The target is the head-closure protein.

Target sequence: MTGFIDFASDFADMMIKHKGLRYCASTKDADGRSIPSASREFTFKGTHPQPAGQNDLRMLAEGSTPSSAIVIHSVQKLNITDNGKKGDVVIWDCEKYIVVQSNRRTGHHRNLLRKVQAGE

Starting binder sequence: MKIIVLQDDDTFNVFIKSKEKIDKEKARKLAKDALKKVLKRLGLKFDKKDYLQFDNFEKDKIYNITFLPKNIDAQAKIKKKKHKALIINN

Folding the sequences together gives this model.
């Protein structure tokens, strides 16, 4: 049988639990310097990470490799970096990946993530 | 056994949930067969030379295989959709 599906209902038994970090908006001290944002751990359900596609890699910074970017399809919306608020970070396989794009699809969200570099 | 093919632009993600443990080679064959059915419905022919295959296994009962076009020429053969989920088997 082929046809449109309700992603959350049809994928419920194929989802895995992911761990992420969600950041507060950045603040400034009395001198106008940015104070590092605090983060909170959260969990969400999503697919096993998959490699980024060719269109995804073209959207990322020049020199990005397939090993540095992943896609996760999630039920919940994940935050991207916006106006000084750091986007969600997903912890996978001892690595941190920051959400760079989150697009709504029929019944789920498509999230493109890149590997976080040291010092970031 | 449940098999879903998710078309995401130019990529195809095959999700397999099995009640029994299946080996990785069988999972790859099931995924390829499911992709062939989806491609046939889309008016496309499966050519192994056009795709990279990535095996993403969470546990021995949940199997995720991703097929990506190898290059821009292979990508051009695929009619792009914003995103479409296609169920092939129940």

All structures and binding outcomes here came from computation, and none was measured.

Round 1 made the substitution Arg41→Glu in the binder's first helix, and for binding to the target it was predicted to be neutral. Arg41 had hydrogen-bonded to the target's Thr2, whereas glutamate made no lasting contact, so that bond appeared dispensable. The starting design remained the template, the best design so far and the basis for the next round.

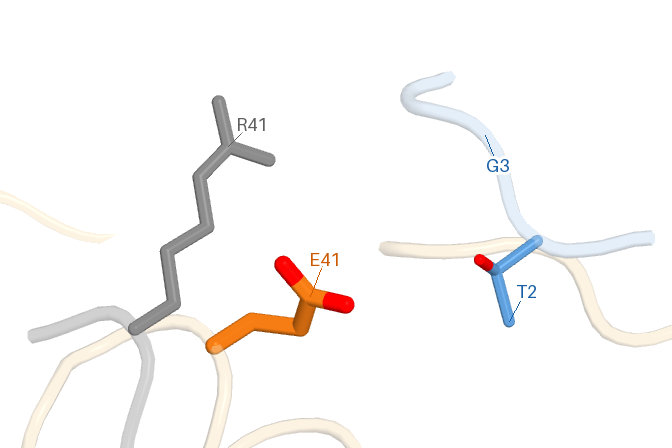
Arg41→Glu near the target's Thr2 and Gly3, with the old side chain in gray, the new one in orange and target residues in blue. Throughout, dashed lines are the polar contacts of just the one model drawn; the discussion ignores those that don't recur across predictions.

In round 2, the modelled effect of Phe67→Tyr on target engagement was negligible. Neither ring at this position in the binder's fourth strand kept in contact with the target, so the added hydroxyl apparently had nothing to offer the interface. The template was unchanged.

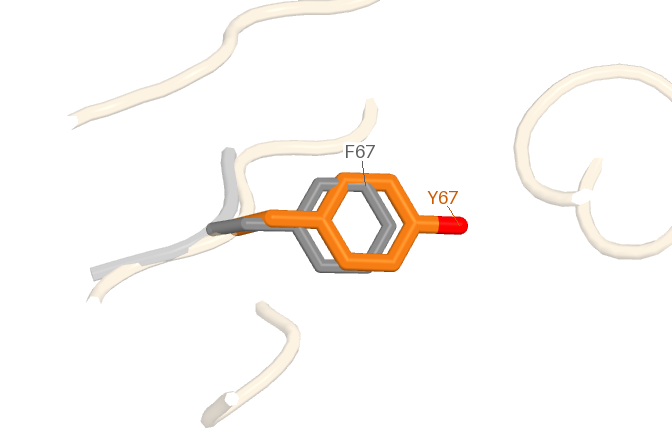
Phe67→Tyr, with no target residue close enough to be drawn.

His83→Ala, in round 3, was likely a wash according to the model. From a binder loop, the histidine had hydrogen-bonded to the target's Arg105 and rested against both Arg105 and His108. Alanine gave up all of this at no evident cost, suggesting that these contacts mattered little here. It was not adopted.

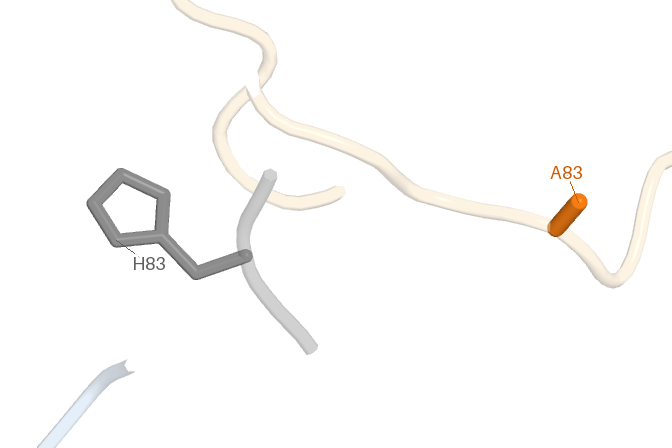
His83→Ala, with the old binder laid onto the new pose and no target residue near enough to draw.

Round 4 tried Ile4→Thr in the binder's first strand, which was predicted to be detrimental to binding. Isoleucine had lain against Asp10 and Phe11 on a target helix, while threonine met Phe11 and Met14. Despite new contacts elsewhere, the binder's Lys2 lost its hydrogen bond to the backbone of the target's Asp10. A polar hydroxyl was probably a poor fit among such greasy neighbors, and the template kept isoleucine.

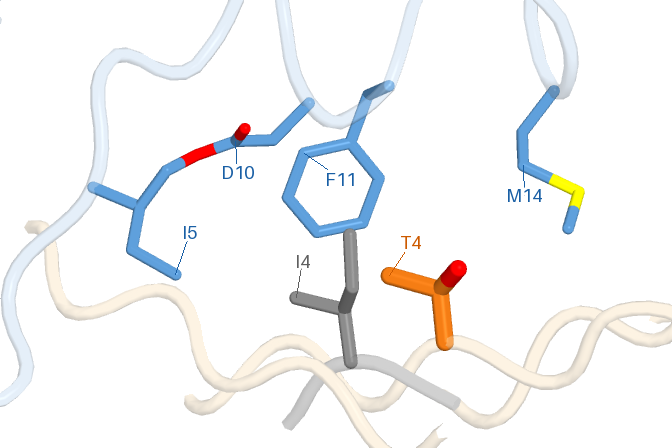
Ile4→Thr beside the target's Asp10, Phe11 and Met14.

In round 5, Leu6→Ala with Lys17→Gln reduced predicted target engagement relative to the template. Leu6, in the binder's first strand, had leaned on the target's His73, but alanine only grazed the target's Phe11. On the second strand, Gln17 preserved lysine's contact with the target's Met14 and added a hydrogen bond to the backbone of its Asp13. Lost bulk at position 6 was a plausible cause, though neither substitution was tested alone. Both were dropped.

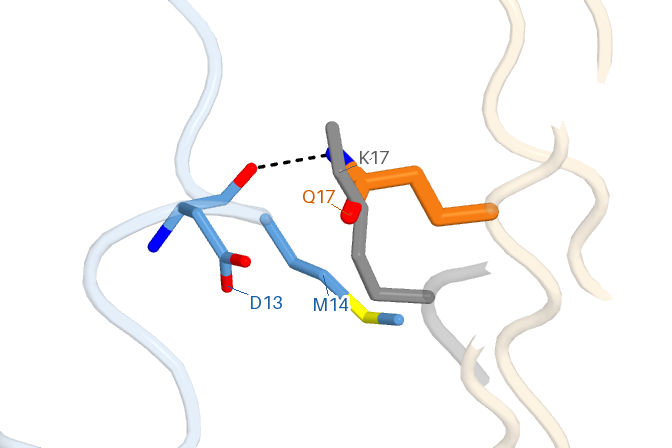
Lys17→Gln next to the target's Asp13 and Met14.

Round 6 paired Lys17→Val with Phe57→Trp, a likely setback in the prediction. Val17 touched the target's Asp13 as well as the Met14 that lysine had reached. In the binder's third strand, Phe57 had only brushed the target's His48, and Trp57 formed a backbone hydrogen bond to it. These contacts did not explain the decline, and the pair was discarded.

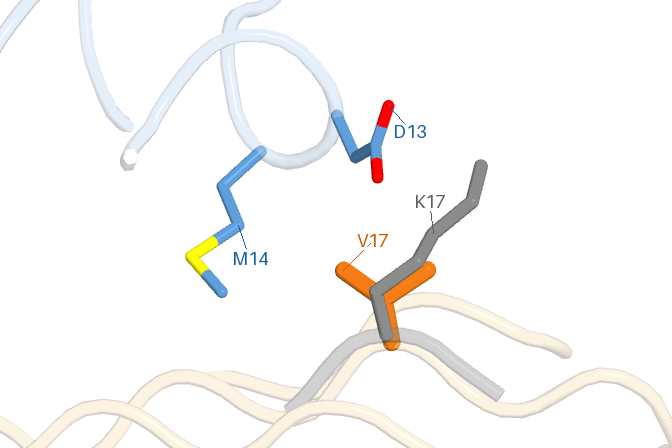
Lys17→Val with the target's Asp13 and Met14.

For binding to the target, round 7's Phe15→Gly and Ile87→Thr were together computed to be detrimental. Phe15 had reached from the binder's second strand to the target's Phe11, Met14 and Thr47, while glycine scarcely met Met14. In the fifth strand, Thr87 lost isoleucine's contact with the target's Ile5. Removing a large ring from a hydrophobic patch could well have hurt, especially as glycine also tends to destabilize strands, but the pairing left the cause open. The template stood.

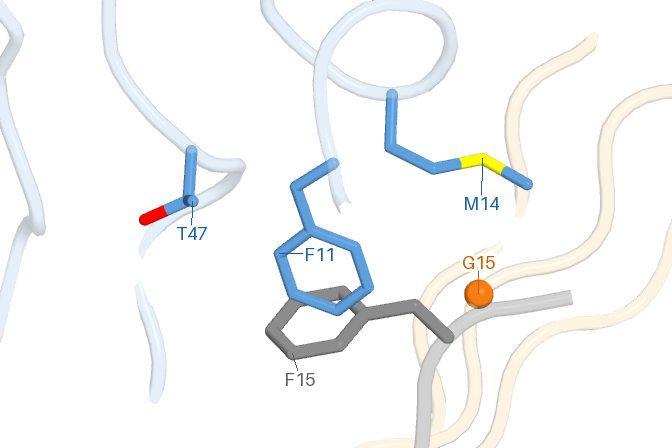
Phe15→Gly facing the target's Phe11, Met14 and Thr47.

Asn64→Phe, in round 8, left modelled target engagement comparable to the template's. Asparagine in the binder's fourth strand had hardly reached the target's His48, whereas phenylalanine settled against His48 and Gln50. Extra contact with these polar loop residues seemed to be worth little, and the substitution was not kept.

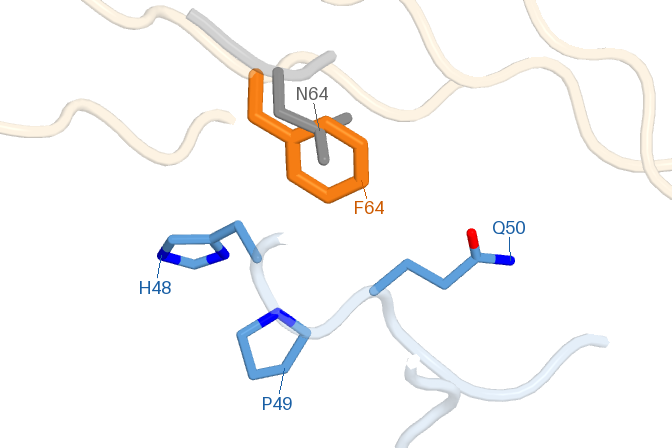
Asn64→Phe alongside the target's His48, Pro49 and Gln50.

Round 9's Arg41→Gly was predicted to be a wash. Like glutamate before it, glycine gave up the hydrogen bond to the target's Thr2, strengthening the inference that the interface did not depend on this side chain. The template stayed the same.

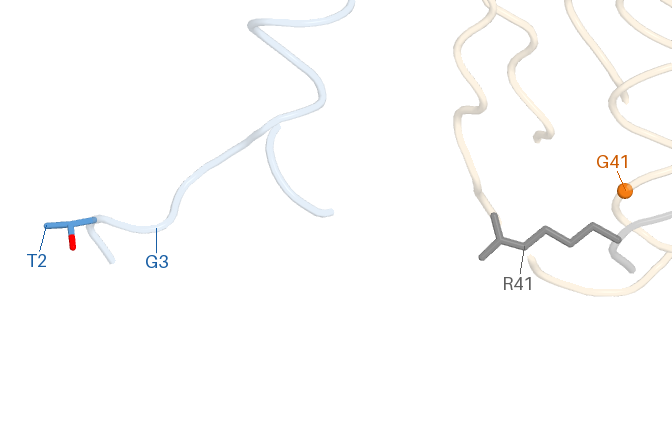
Arg41→Gly near the target's Thr2 and Gly3.

Round 10 combined Asp10→Gly and Thr66→Arg, and for predicted binding the pair was severely detrimental. The binder's Asp10, in a loop, had lightly touched the target's Gln54 and Asn55, and Thr66, in the fourth strand, had sat against the target's Pro51. The variant could not be placed reliably, so its contacts were unknown. A bulky arginine might have crowded the proline, or glycine might have loosened the binder's loop. Neither went forward.

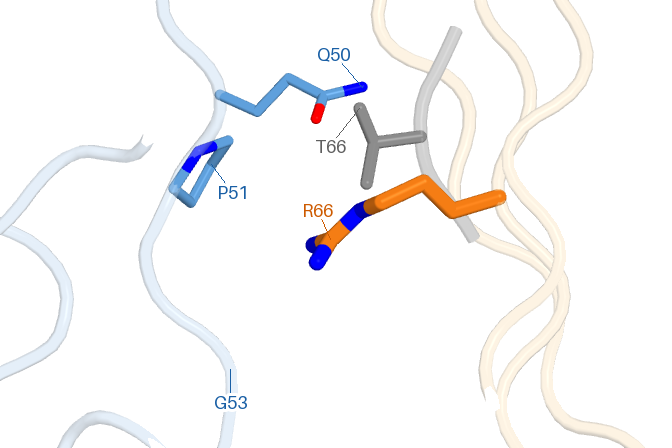
Thr66→Arg by the target's Gln50, Pro51 and Gly53.

In round 11, Asp8→Ser with Lys17→Met sharply reduced modelled target engagement. Asp8, in the binder's first strand, had nestled against the target's His73 and Arg110 and formed a salt bridge with the arginine, while Lys17 had touched the target's Met14. Again no trustworthy arrangement emerged. Removing an acid from a basic patch was a reasonable suspect, but Lys17 had now been replaced in three unsuccessful pairs and could also have mattered. The template retained both residues.

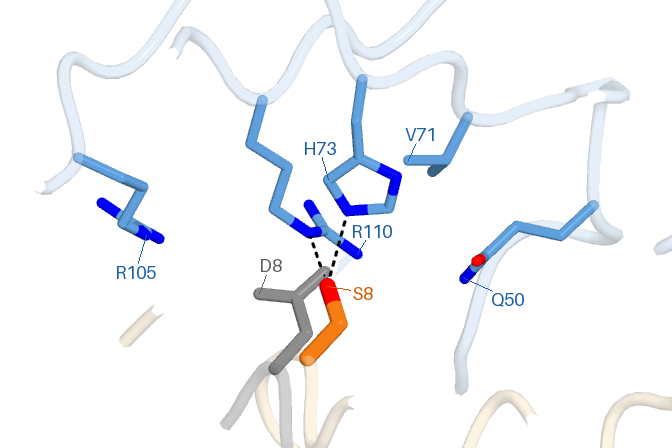
Asp8→Ser among the target's His73, Arg105 and Arg110.

His83→Ile plus Ile88→Leu, in round 12, was likely a wash by the model's estimate. Ile83 lost histidine's contacts with the target's Arg105 and His108, echoing the alanine result. Position 88, in the binder's fifth strand, made no sustained target contact with either side chain. The pair was set aside.

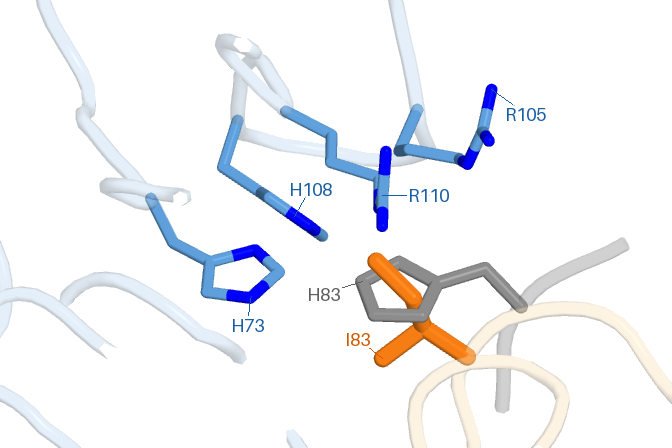
His83→Ile with the target's Arg105, His108 and Arg110.

Round 13 brought Leu6→Tyr together with Ile87→Thr, and for binding the combination was predicted to be neutral. Tyr6 kept leucine's contact with the target's His73 and extended to its Phe7 and Phe11, while Thr87 again let go of the target's Ile5. A gain might have offset a loss, or both might have mattered little. Threonine's being tolerated here pointed toward Phe15→Gly as the costlier substitution in round 7. The template did not change.

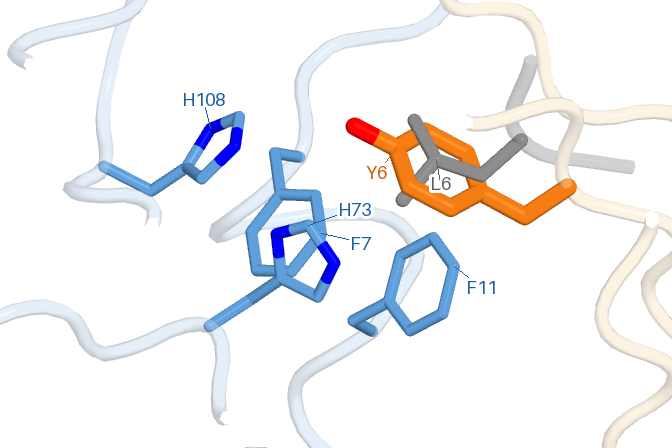
Leu6→Tyr amid the target's Phe7, Phe11 and His73.

In round 14, Ile4→Val with Leu68→Gln improved predicted target engagement relative to the template. Valine lay against the target's Met14 in place of isoleucine's partners, Asp10 and Phe11. It resembles threonine in shape but lacks the hydroxyl, which fitted the idea that this site preferred a nonpolar residue. In the binder's fourth strand, Leu68 had simply rested on the target's Pro51, whereas glutamine hydrogen-bonded to that residue's backbone, where the carbonyl offers an acceptor for an amide side chain.

The binder's Asp8 also gained a hydrogen bond to the target's Gln50, and Lys2 lost its bond to the backbone of the target's Asp10. Both changes had also appeared in poorer variants, so neither explained the result. The credit could not be divided between the substitutions, and both entered the new template.

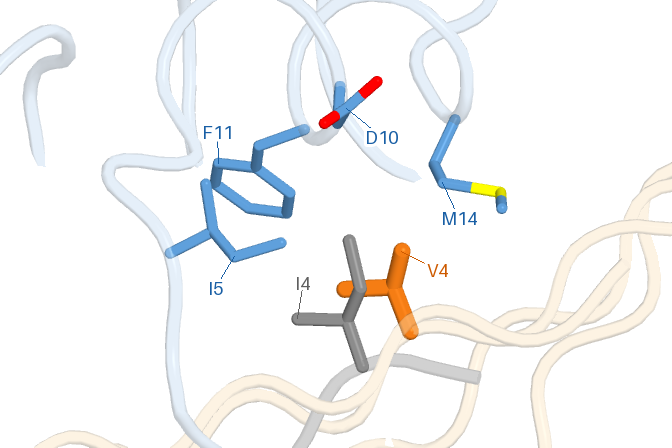
Ile4→Val beside the target's Asp10, Phe11 and Met14.

Round 15 tried Ala85→Leu in the binder's fifth strand, a likely improvement according to the model. Alanine had no consistent target contact in the new template, but leucine reached the target's Phe7 and Phe11. The binder also repositioned, bringing its Lys2 against the target's Asp10 and its His83 against the target's Arg105. The longer hydrocarbon side chain probably helped by covering the aromatic face of the target helix. This variant became the template.

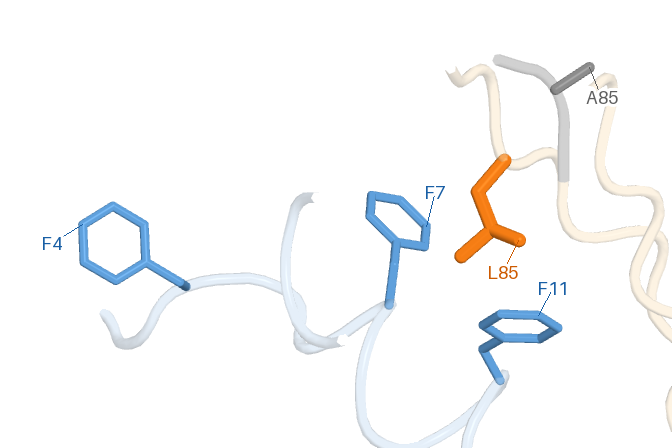
Ala85→Leu facing the target's Phe4, Phe7 and Phe11.

Round 16 revisited Arg41→Glu, which was computed to be neutral for binding. By then Arg41 had no persistent contact with the target, and glutamate made none either, so reversing the charge apparently disturbed little. The template kept arginine.

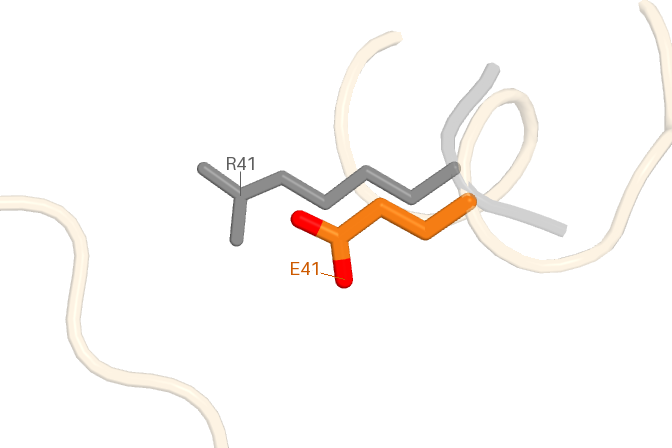
Arg41→Glu, with no target residue within drawing distance.

In round 17, Asn56→Gln with His83→Ile lowered predicted target engagement. Gln56, in the binder's third strand, touched the target's His48 just as asparagine had. Ile83 stayed against the target's Arg105 but traded His108 for Arg110. Elsewhere, the binder's Val4 lost contact with the target's Asp10, while contacts formed with the target's Gly3 and Phe4. Ile83 had been tolerated earlier, but on a different template, so the loss could not be pinned on Gln56. Both were left out.

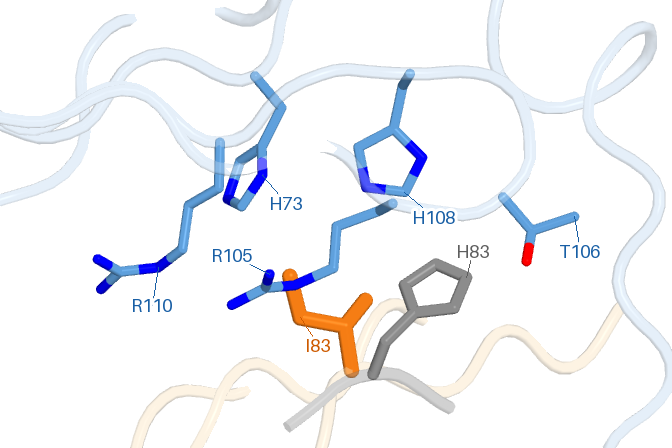
His83→Ile near the target's Arg105, His108 and Arg110.

Lys2→Val, in round 18, was likely a major setback, the model indicated. From the binder's first strand, lysine had lain along the target's Asp10 and Met14 and formed salt bridges with its Asp10 and Asp13. With valine, the binder had no dependable placement at all. A short, uncharged side chain cannot pair with those acids, and since this was the only substitution, Lys2 appeared to be an important anchor. The template was retained.

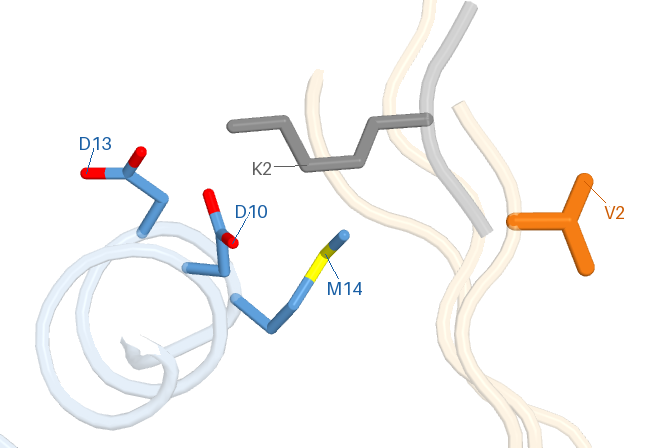
Lys2→Val, with the variant laid onto the earlier design's pose beside the target's Asp10, Asp13 and Met14.

The best design overall was the template from round 15, carrying Ile4→Val, Leu68→Gln and Ala85→Leu. It was predicted to bind far better than the starting design, and its interface was modelled with confidence.

Final binder sequence: MKIVVLQDDDTFNVFIKSKEKIDKEKARKLAKDALKKVLKRLGLKFDKKDYLQFDNFEKDKIYNITFQPKNIDAQAKIKKKKHKLLIINN

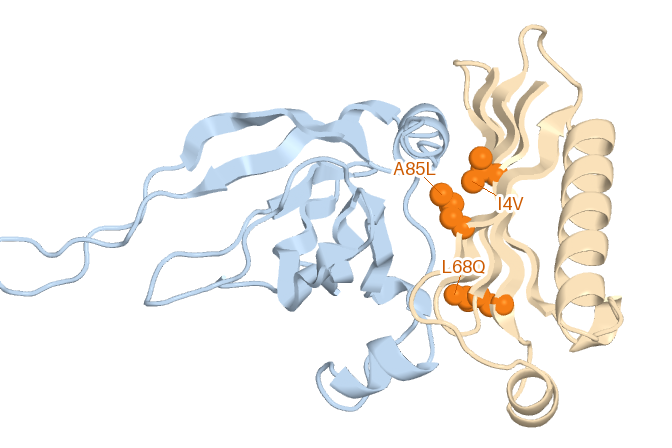
The whole final complex, with the target in pale blue, the binder in pale orange and the side chains that differ from the start as orange spheres.

The predictions favored a binder that covered the target's Phe7, Phe11 and Met14 with nonpolar side chains from its strands. Leucine at binder position 85 was the clearest gain, joining Val4, Leu6 and Phe15 on this patch. Beside it, the target's Asp10 and Asp13 appeared to want a long, positively charged partner, supplied by the binder's Lys2.

Evidence from paired substitutions was less certain. It favored keeping the binder's acidic Asp8 opposite the target's Arg110, and Lys17 beside the target's Met14. Around the target's Pro51, it supported a hydrogen-bond donor such as glutamine at binder position 68 and argued for leaving the binder's Thr66 and Asp10 alone.

The substitutions to avoid, by these predictions, were valine at binder position 2 and polar threonine at position 4, and probably drastic shortening at positions 6 and 15. Changes at positions 41, 64 and 67 made little difference, and position 83 was tolerant at least on the starting template. Added contacts did not reliably improve predicted binding, and the strongest case was for matching the target helix, with hydrocarbon against its hydrophobic face and positive charge against its acids.